# Editing a minibinder against ISCU

The target is the mitochondrial iron-sulfur cluster assembly enzyme ISCU.

Target sequence: MKLQIQVDEDGKIVDARFKTFGCGSAIASSSLATEWVKGKTVEEALTIKNTDIAKELCLPPVKLHCSMLAEDAIKAALADYKLKQEGKGETEEK

Starting binder sequence: SPKYTYIFVLAIDIRGISEDFIDRIIDKFLNRFPGASVYRGKDNLILIYLLVDDDENIEIDDYISDDFLIELGLDKIDNDVMVFMFRIQN

All structures and binding changes described here come from computer predictions, with nothing measured in a lab.

## 1. Methionine 82 to tyrosine

The binder's Met82, on its fourth strand, rests against the target's helical residues Ala26 and Leu69. This candidate is predicted to bind about as well as the starting design, which remains the current lead. Tyrosine keeps the Ala26 contact but loses the other, so a rigid ring seems to offer no advantage over flexible methionine.

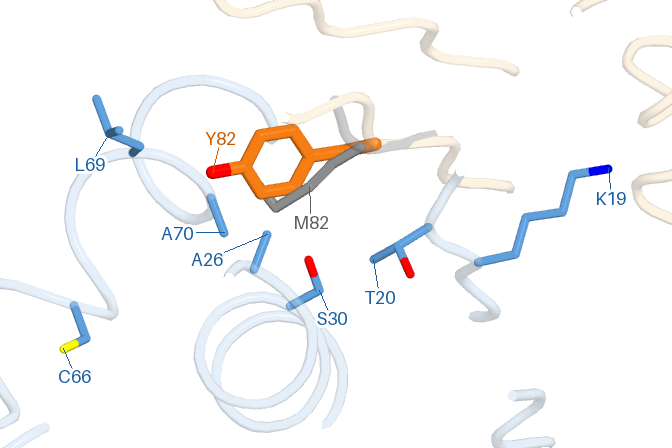
Methionine 82 to tyrosine near target Ala26 and Leu69, with the old side chain gray, the new one orange and target residues blue. Dashes in these pictures mark polar contacts in a single prediction; the text goes by what most predictions agree on, which may be fewer bonds.

## 2. Aspartate 13 to tryptophan

Asp13, on the binder's first strand, only grazes the target's Leu69. Predicted binding is essentially unchanged, and the edit is dropped. Tryptophan does settle against that leucine, but an extra hydrophobic contact here apparently counts for little.

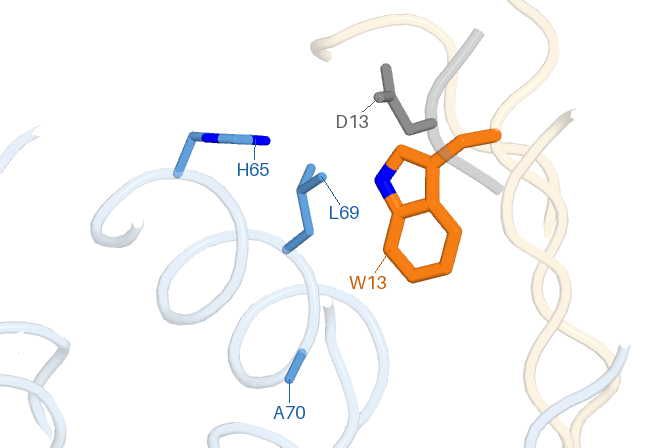
Aspartate 13 to tryptophan beside target His65, Leu69 and Ala70.

## 3. Aspartate 53 to glutamate

On the binder's third strand, Asp53 forms a salt bridge with the target's Lys88. The predicted effect is neutral, so aspartate stays. Glutamate carries the same charge on a longer arm, but the modelled complex is too uncertain to show whether the bridge survives.

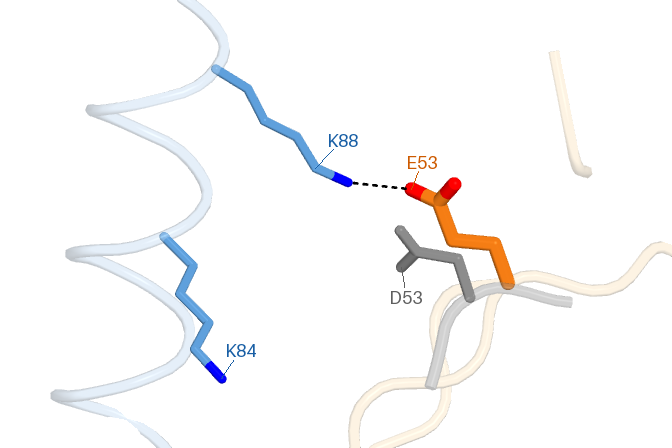
Aspartate 53 to glutamate with target Lys84 and Lys88.

## 4. Aspartate 66 to glutamine

Asp66, in the binder's second helix, pairs with the charge of the target's Lys19. The candidate is predicted to bind much like the current lead and is not kept. Neutral glutamine gives up the salt bridge and leans on target Phe21, while binder Val81 gains a backbone hydrogen bond to target Thr20. Gains and losses may roughly cancel.

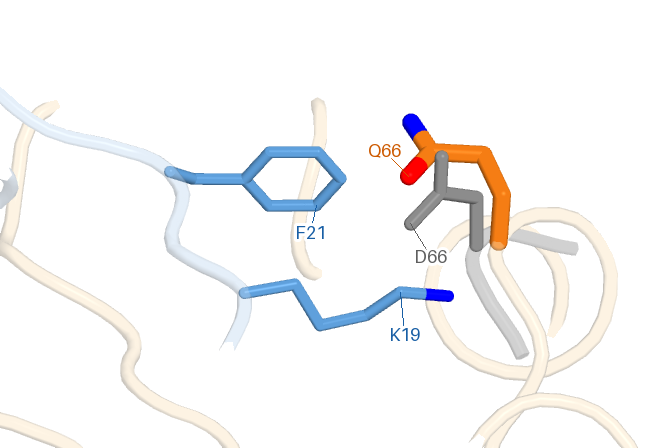
Aspartate 66 to glutamine near target Lys19 and Phe21.

## 5. Isoleucine 7 to valine

The binder's Ile7, on the first strand, lies against the target's Tyr81. Predicted binding hardly moves, and isoleucine is retained. Valine still reaches Tyr81 and also meets Ala77 on the same target helix, suggesting that either branched hydrophobic residue suits this spot.

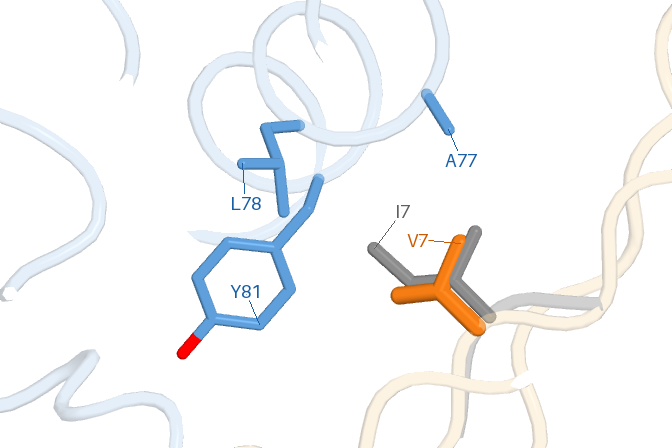
Isoleucine 7 to valine beside target Ala77, Leu78 and Tyr81.

## 6. Serine 37 to asparagine

Ser37, on the binder's second strand, has no consistent contact with the target. This candidate is predicted to bind more tightly and becomes the current lead. Asparagine just brushes the target's Asp80, while binder Ile7 loses its contact with target Tyr81 and binder Met82 its contact with target Leu69. These changes do not explain the gain.

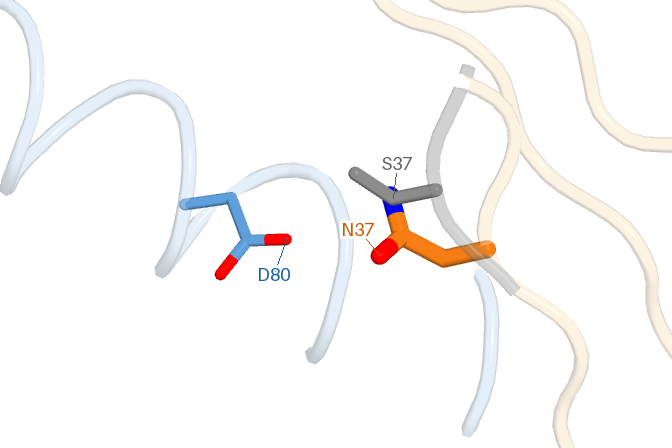
Serine 37 to asparagine with target Asp80.

## 7. Phenylalanine 84 to methionine

Phe84, on the binder's fourth strand, nestles among the target's Phe18, Ser30, Thr34 and Ala70, where a strand meets the helices. The predicted effect is negative, and the edit is discarded. No reliable pose emerges for the variant. Methionine is hydrophobic too, but may fill this space less well than a broad, flat ring.

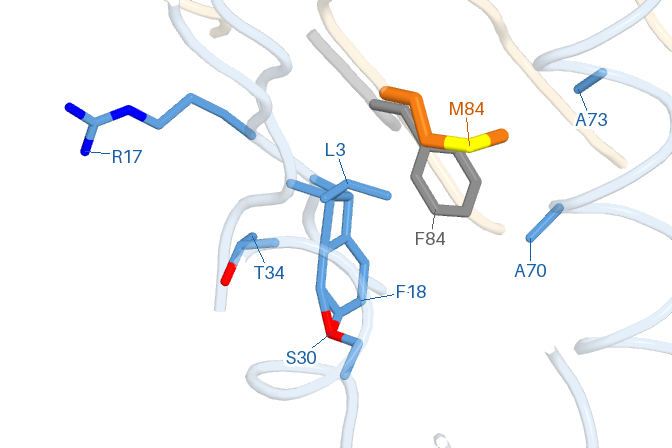
Phenylalanine 84 to methionine among target Phe18, Ser30, Thr34 and Ala70.

## 8. Valine 9 to threonine

The binder's Val9, on the first strand, lightly touches the target's helical Ala73 and Ile74. The candidate is predicted to bind more weakly, so valine stays. Its placement is uncertain, but threonine swaps a methyl for a hydroxyl at nearly the same size, and that polar group may be unwelcome against a nonpolar surface.

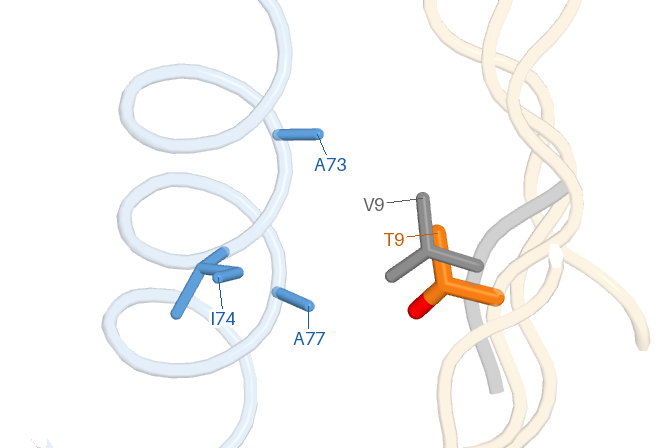
Valine 9 to threonine facing target Ala73, Ile74 and Ala77.

## 9. Phenylalanine 84 to glutamine

In the current lead, the binder's Phe84 still sits among the target's Phe18, Ser30, Thr34 and Ala70. With glutamine, the design is predicted to bind more weakly and is set aside. There is no trustworthy structure to inspect, though losing the ring and bringing an amide into a partly hydrophobic pocket could both be costly.

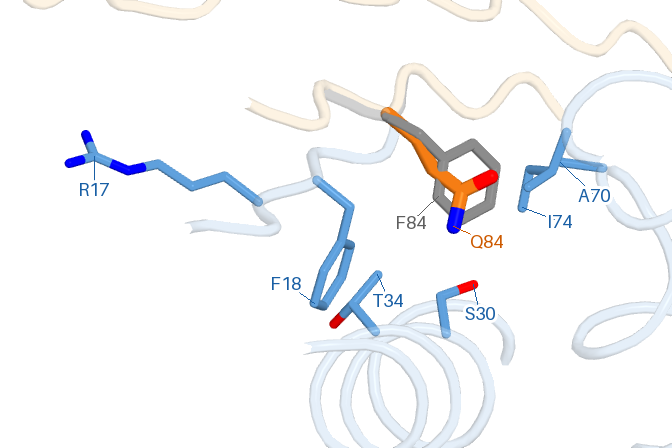
Phenylalanine 84 to glutamine near target Phe18, Ser30, Thr34 and Ala70.

## 10. Leucine 51 to lysine

Leu51, on the binder's third strand, contacts the target's Asp80 and Tyr81. Here the predicted effect is negative, and leucine is kept. The variant cannot be positioned with confidence. Although lysine could in principle pair with the aspartate, it may be a poorer partner for the tyrosine ring, and the target's nearby Lys84 could repel it.

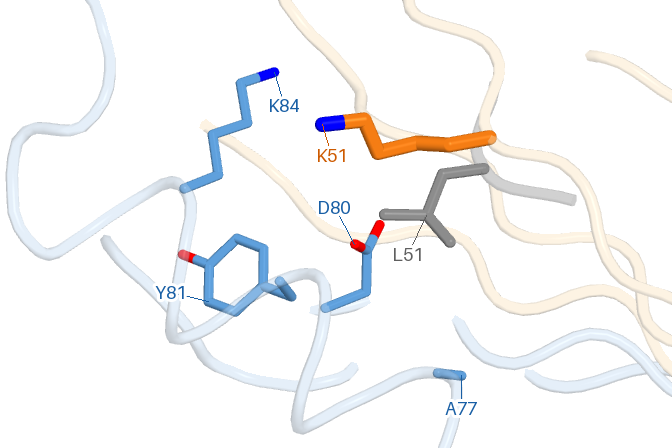
Leucine 51 to lysine beside target Asp80, Tyr81 and Lys84.

## 11. Leucine 45 to serine

The binder's Leu45, on the third strand, presses against the target's Leu69. The candidate is predicted to bind much more tightly and takes over as the current lead, carrying Asn37 with it.

Serine only skims the target's Leu69 and Asp72, but the interface shifts around it. Binder Ala11 now meets target Leu69, binder Arg15 hydrogen-bonds to target His65, and binder Ile7 regains target Tyr81. Meanwhile, the binder's Asp66, Ile70 and Leu74 lose contact with target Phe21. Removing bulk may let the binder's sheet settle more favorably against the target helix.

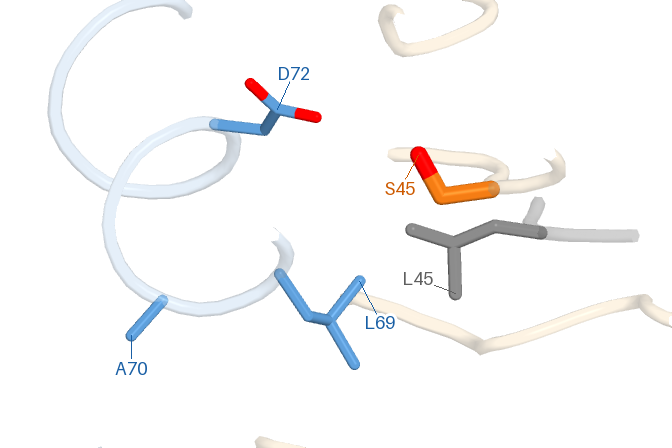
Leucine 45 to serine near target Leu69, Ala70 and Asp72.

## 12. Phenylalanine 84 to methionine, with Ser45 present

The binder's Phe84 now touches the target's Ala73 as well as Phe18, Ser30, Thr34 and Ala70. The predicted effect is strongly negative, and the current lead stands. Methionine trades these contacts for target Ile74, and binder Asp80 loses its hydrogen bond to the backbone of target Cys23. Renewed contacts with target Phe21 do not compensate, which again suggests that hydrophobicity cannot replace the ring's shape.

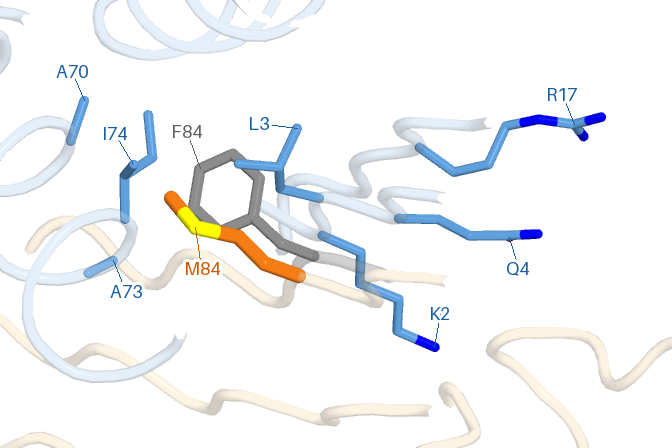
Phenylalanine 84 to methionine with target Ala70, Ala73 and Ile74.

## 13. Phenylalanine 84 to asparagine

This edit replaces the same binder ring, lodged among the target's Phe18, Ser30, Thr34, Ala70 and Ala73. The candidate is predicted to bind far more weakly and is not carried forward. Asparagine makes only glancing contacts around the pocket, and binder Arg15 loses its hold on target His65. As with the other replacements, the likely problem is a poorly filled pocket.

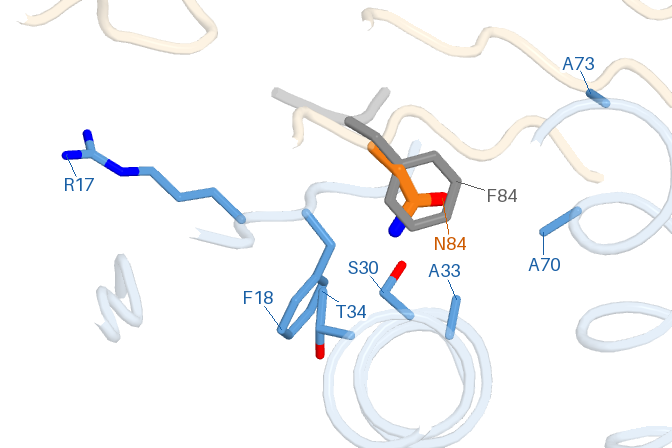
Phenylalanine 84 to asparagine among target Phe18, Ser30, Thr34, Ala70 and Ala73.

## 14. Tyrosine 49 to arginine

Tyr49, on the binder's third strand, lies across the target's helical Ala76, Ala77 and Asp80. The predicted effect is positive, making this candidate the current lead.

Arginine stays against target Ala77 and hydrogen-bonds to the backbone of both alanines. Binder Val9 also gains contact with Ala77, and binder Tyr39 hydrogen-bonds to target Asp80, although some packing is lost elsewhere. A long, positive side chain probably suits this site because it can lie along the helix while donating hydrogen bonds near an acidic residue.

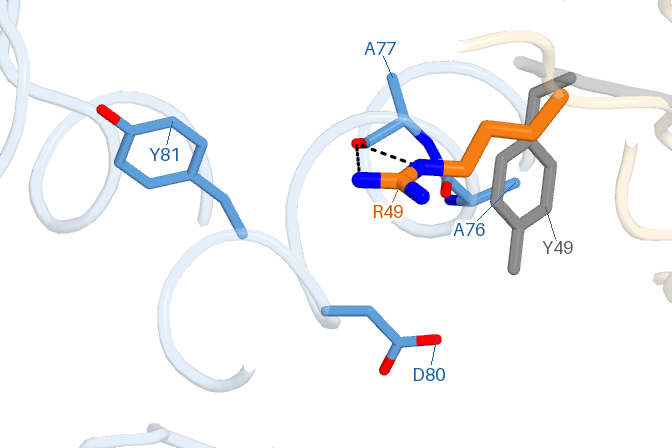
Tyrosine 49 to arginine beside target Ala76, Ala77 and Asp80.

## 15. Leucine 69 to threonine

The binder's own Leu69, in its second helix, rests on the target's Phe21. With threonine the design is predicted to bind much more weakly, so leucine remains. The variant has no dependable pose. Shorter and more polar, threonine probably covers the aromatic ring poorly, and its branching near the backbone may also unsettle the helix.

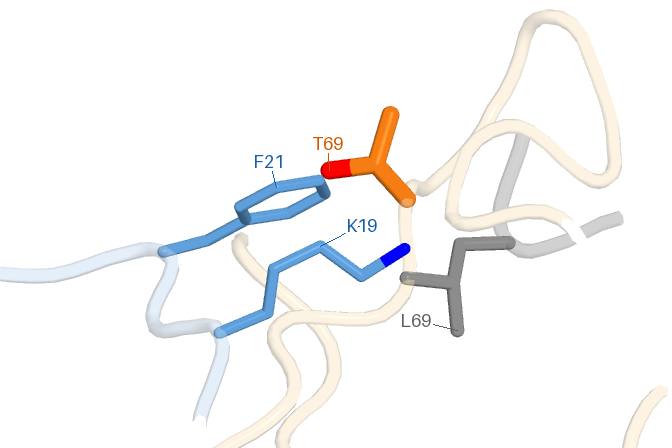
Leucine 69 to threonine, laid onto the earlier design's pose, with target Lys19 and Phe21.

## 16. Glutamine 89 to histidine

Gln89, near the end of the binder's fourth strand, makes a backbone hydrogen bond with the target's Lys12. No clear change in binding is predicted, and the edit is left out. Histidine keeps that bond, adds a backbone bond to target Gly11, and touches and hydrogen-bonds to target Glu9. Extra contacts at the fringe of the interface seem to add little.

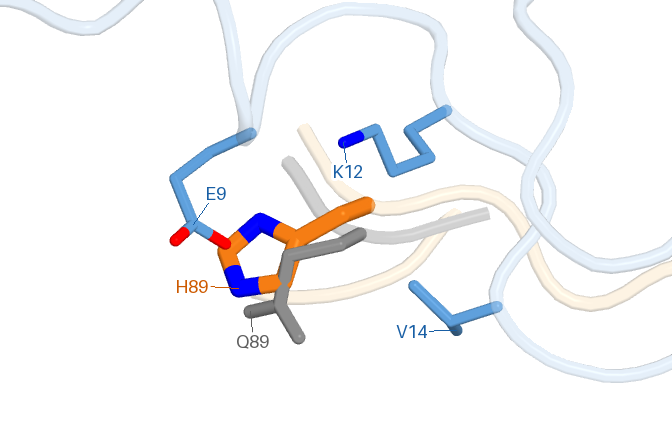
Glutamine 89 to histidine near target Glu9, Lys12 and Val14.

## 17. Arginine 49 to lysine

The binder's Arg49 touches target Ala77 and hydrogen-bonds to the backbone of target Ala76 and Ala77. Lysine is predicted to perform about equally, so arginine stays. It preserves those interactions and adds a salt bridge to target Asp80, while binder Tyr39 loses its hydrogen bond to that aspartate. Either long, positive side chain appears to serve.

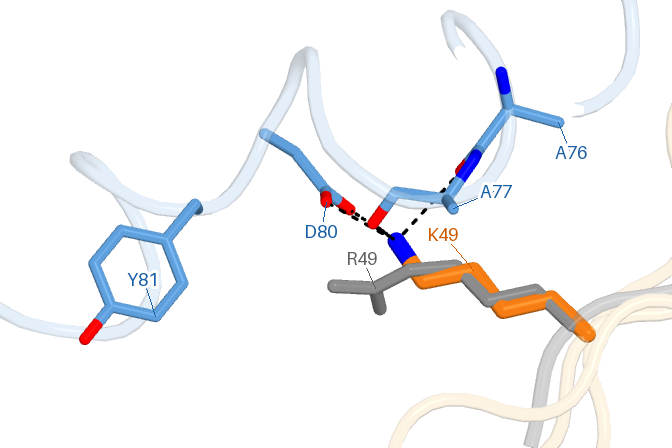
Arginine 49 to lysine with target Ala76, Ala77 and Asp80.

## 18. Isoleucine 60 to leucine

Ile60, in a binder loop, lies along the target's strand residues Arg17, Phe18 and Lys19. The predicted effect is negligible, and the current lead is unchanged. Leucine touches the same residues, so the exact branching seems unimportant here.

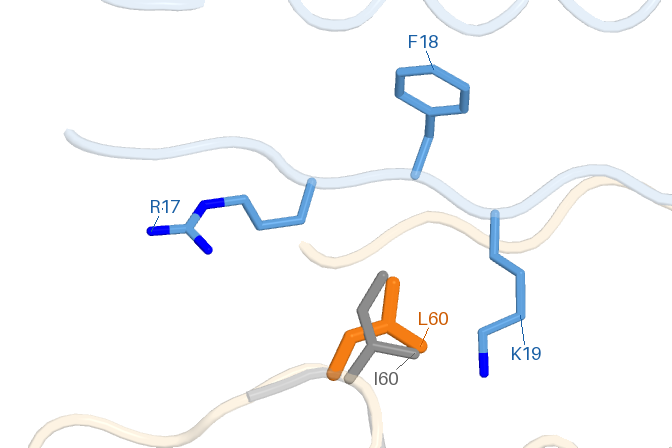
Isoleucine 60 to leucine against target Arg17, Phe18 and Lys19.

## What this target wants from a binder

The best design overall is candidate 14, which combines serine 37 to asparagine, leucine 45 to serine and tyrosine 49 to arginine. It is predicted to bind much more tightly than the starting design, with a confidently modelled interface.

Final binder sequence: SPKYTYIFVLAIDIRGISEDFIDRIIDKFLNRFPGANVYRGKDNSILIRLLVDDDENIEIDDYISDDFLIELGLDKIDNDVMVFMFRIQN

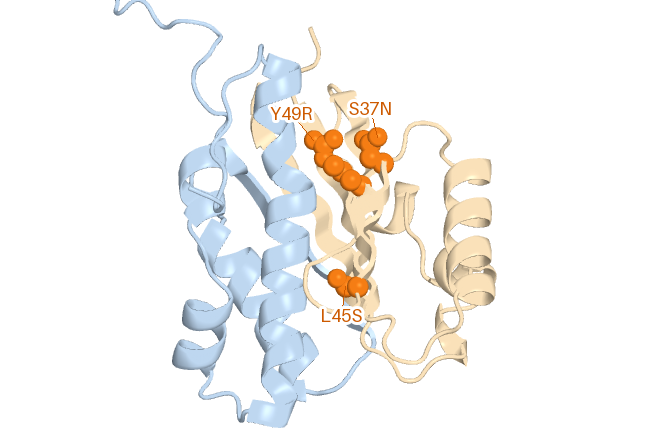
The final complex, with the target pale blue, the binder pale orange and side chains that differ from the start as orange spheres.

The predictions favor a binder that extends the target's sheet. Binder residues 81, 83, 85, 87 and 89 pair through their backbones with the target stretch from Lys12 to Phe21, while the intervening Met82, Phe84, Phe86 and Ile88 supply hydrophobic packing. Among the residues tried at binder position 84, phenylalanine is clearly preferred. Leucine at binder position 69, against target Phe21, also looks important.

Facing the target helix that runs through Leu69 and Tyr81, the predictions favor nonpolar valine at binder position 9, small serine at 45, and arginine or lysine at 49. Asparagine at 37 helps for reasons the contacts leave unclear. Similar hydrophobic residues appear interchangeable at binder positions 7 and 60.

The changes to avoid, according to the predictions, are removing the ring at binder position 84, putting threonine at 9 or 69, and putting lysine at 51. Adding contacts, as at binder positions 13 and 89, does not necessarily tighten predicted binding, and the largest predicted gain comes from making a side chain smaller.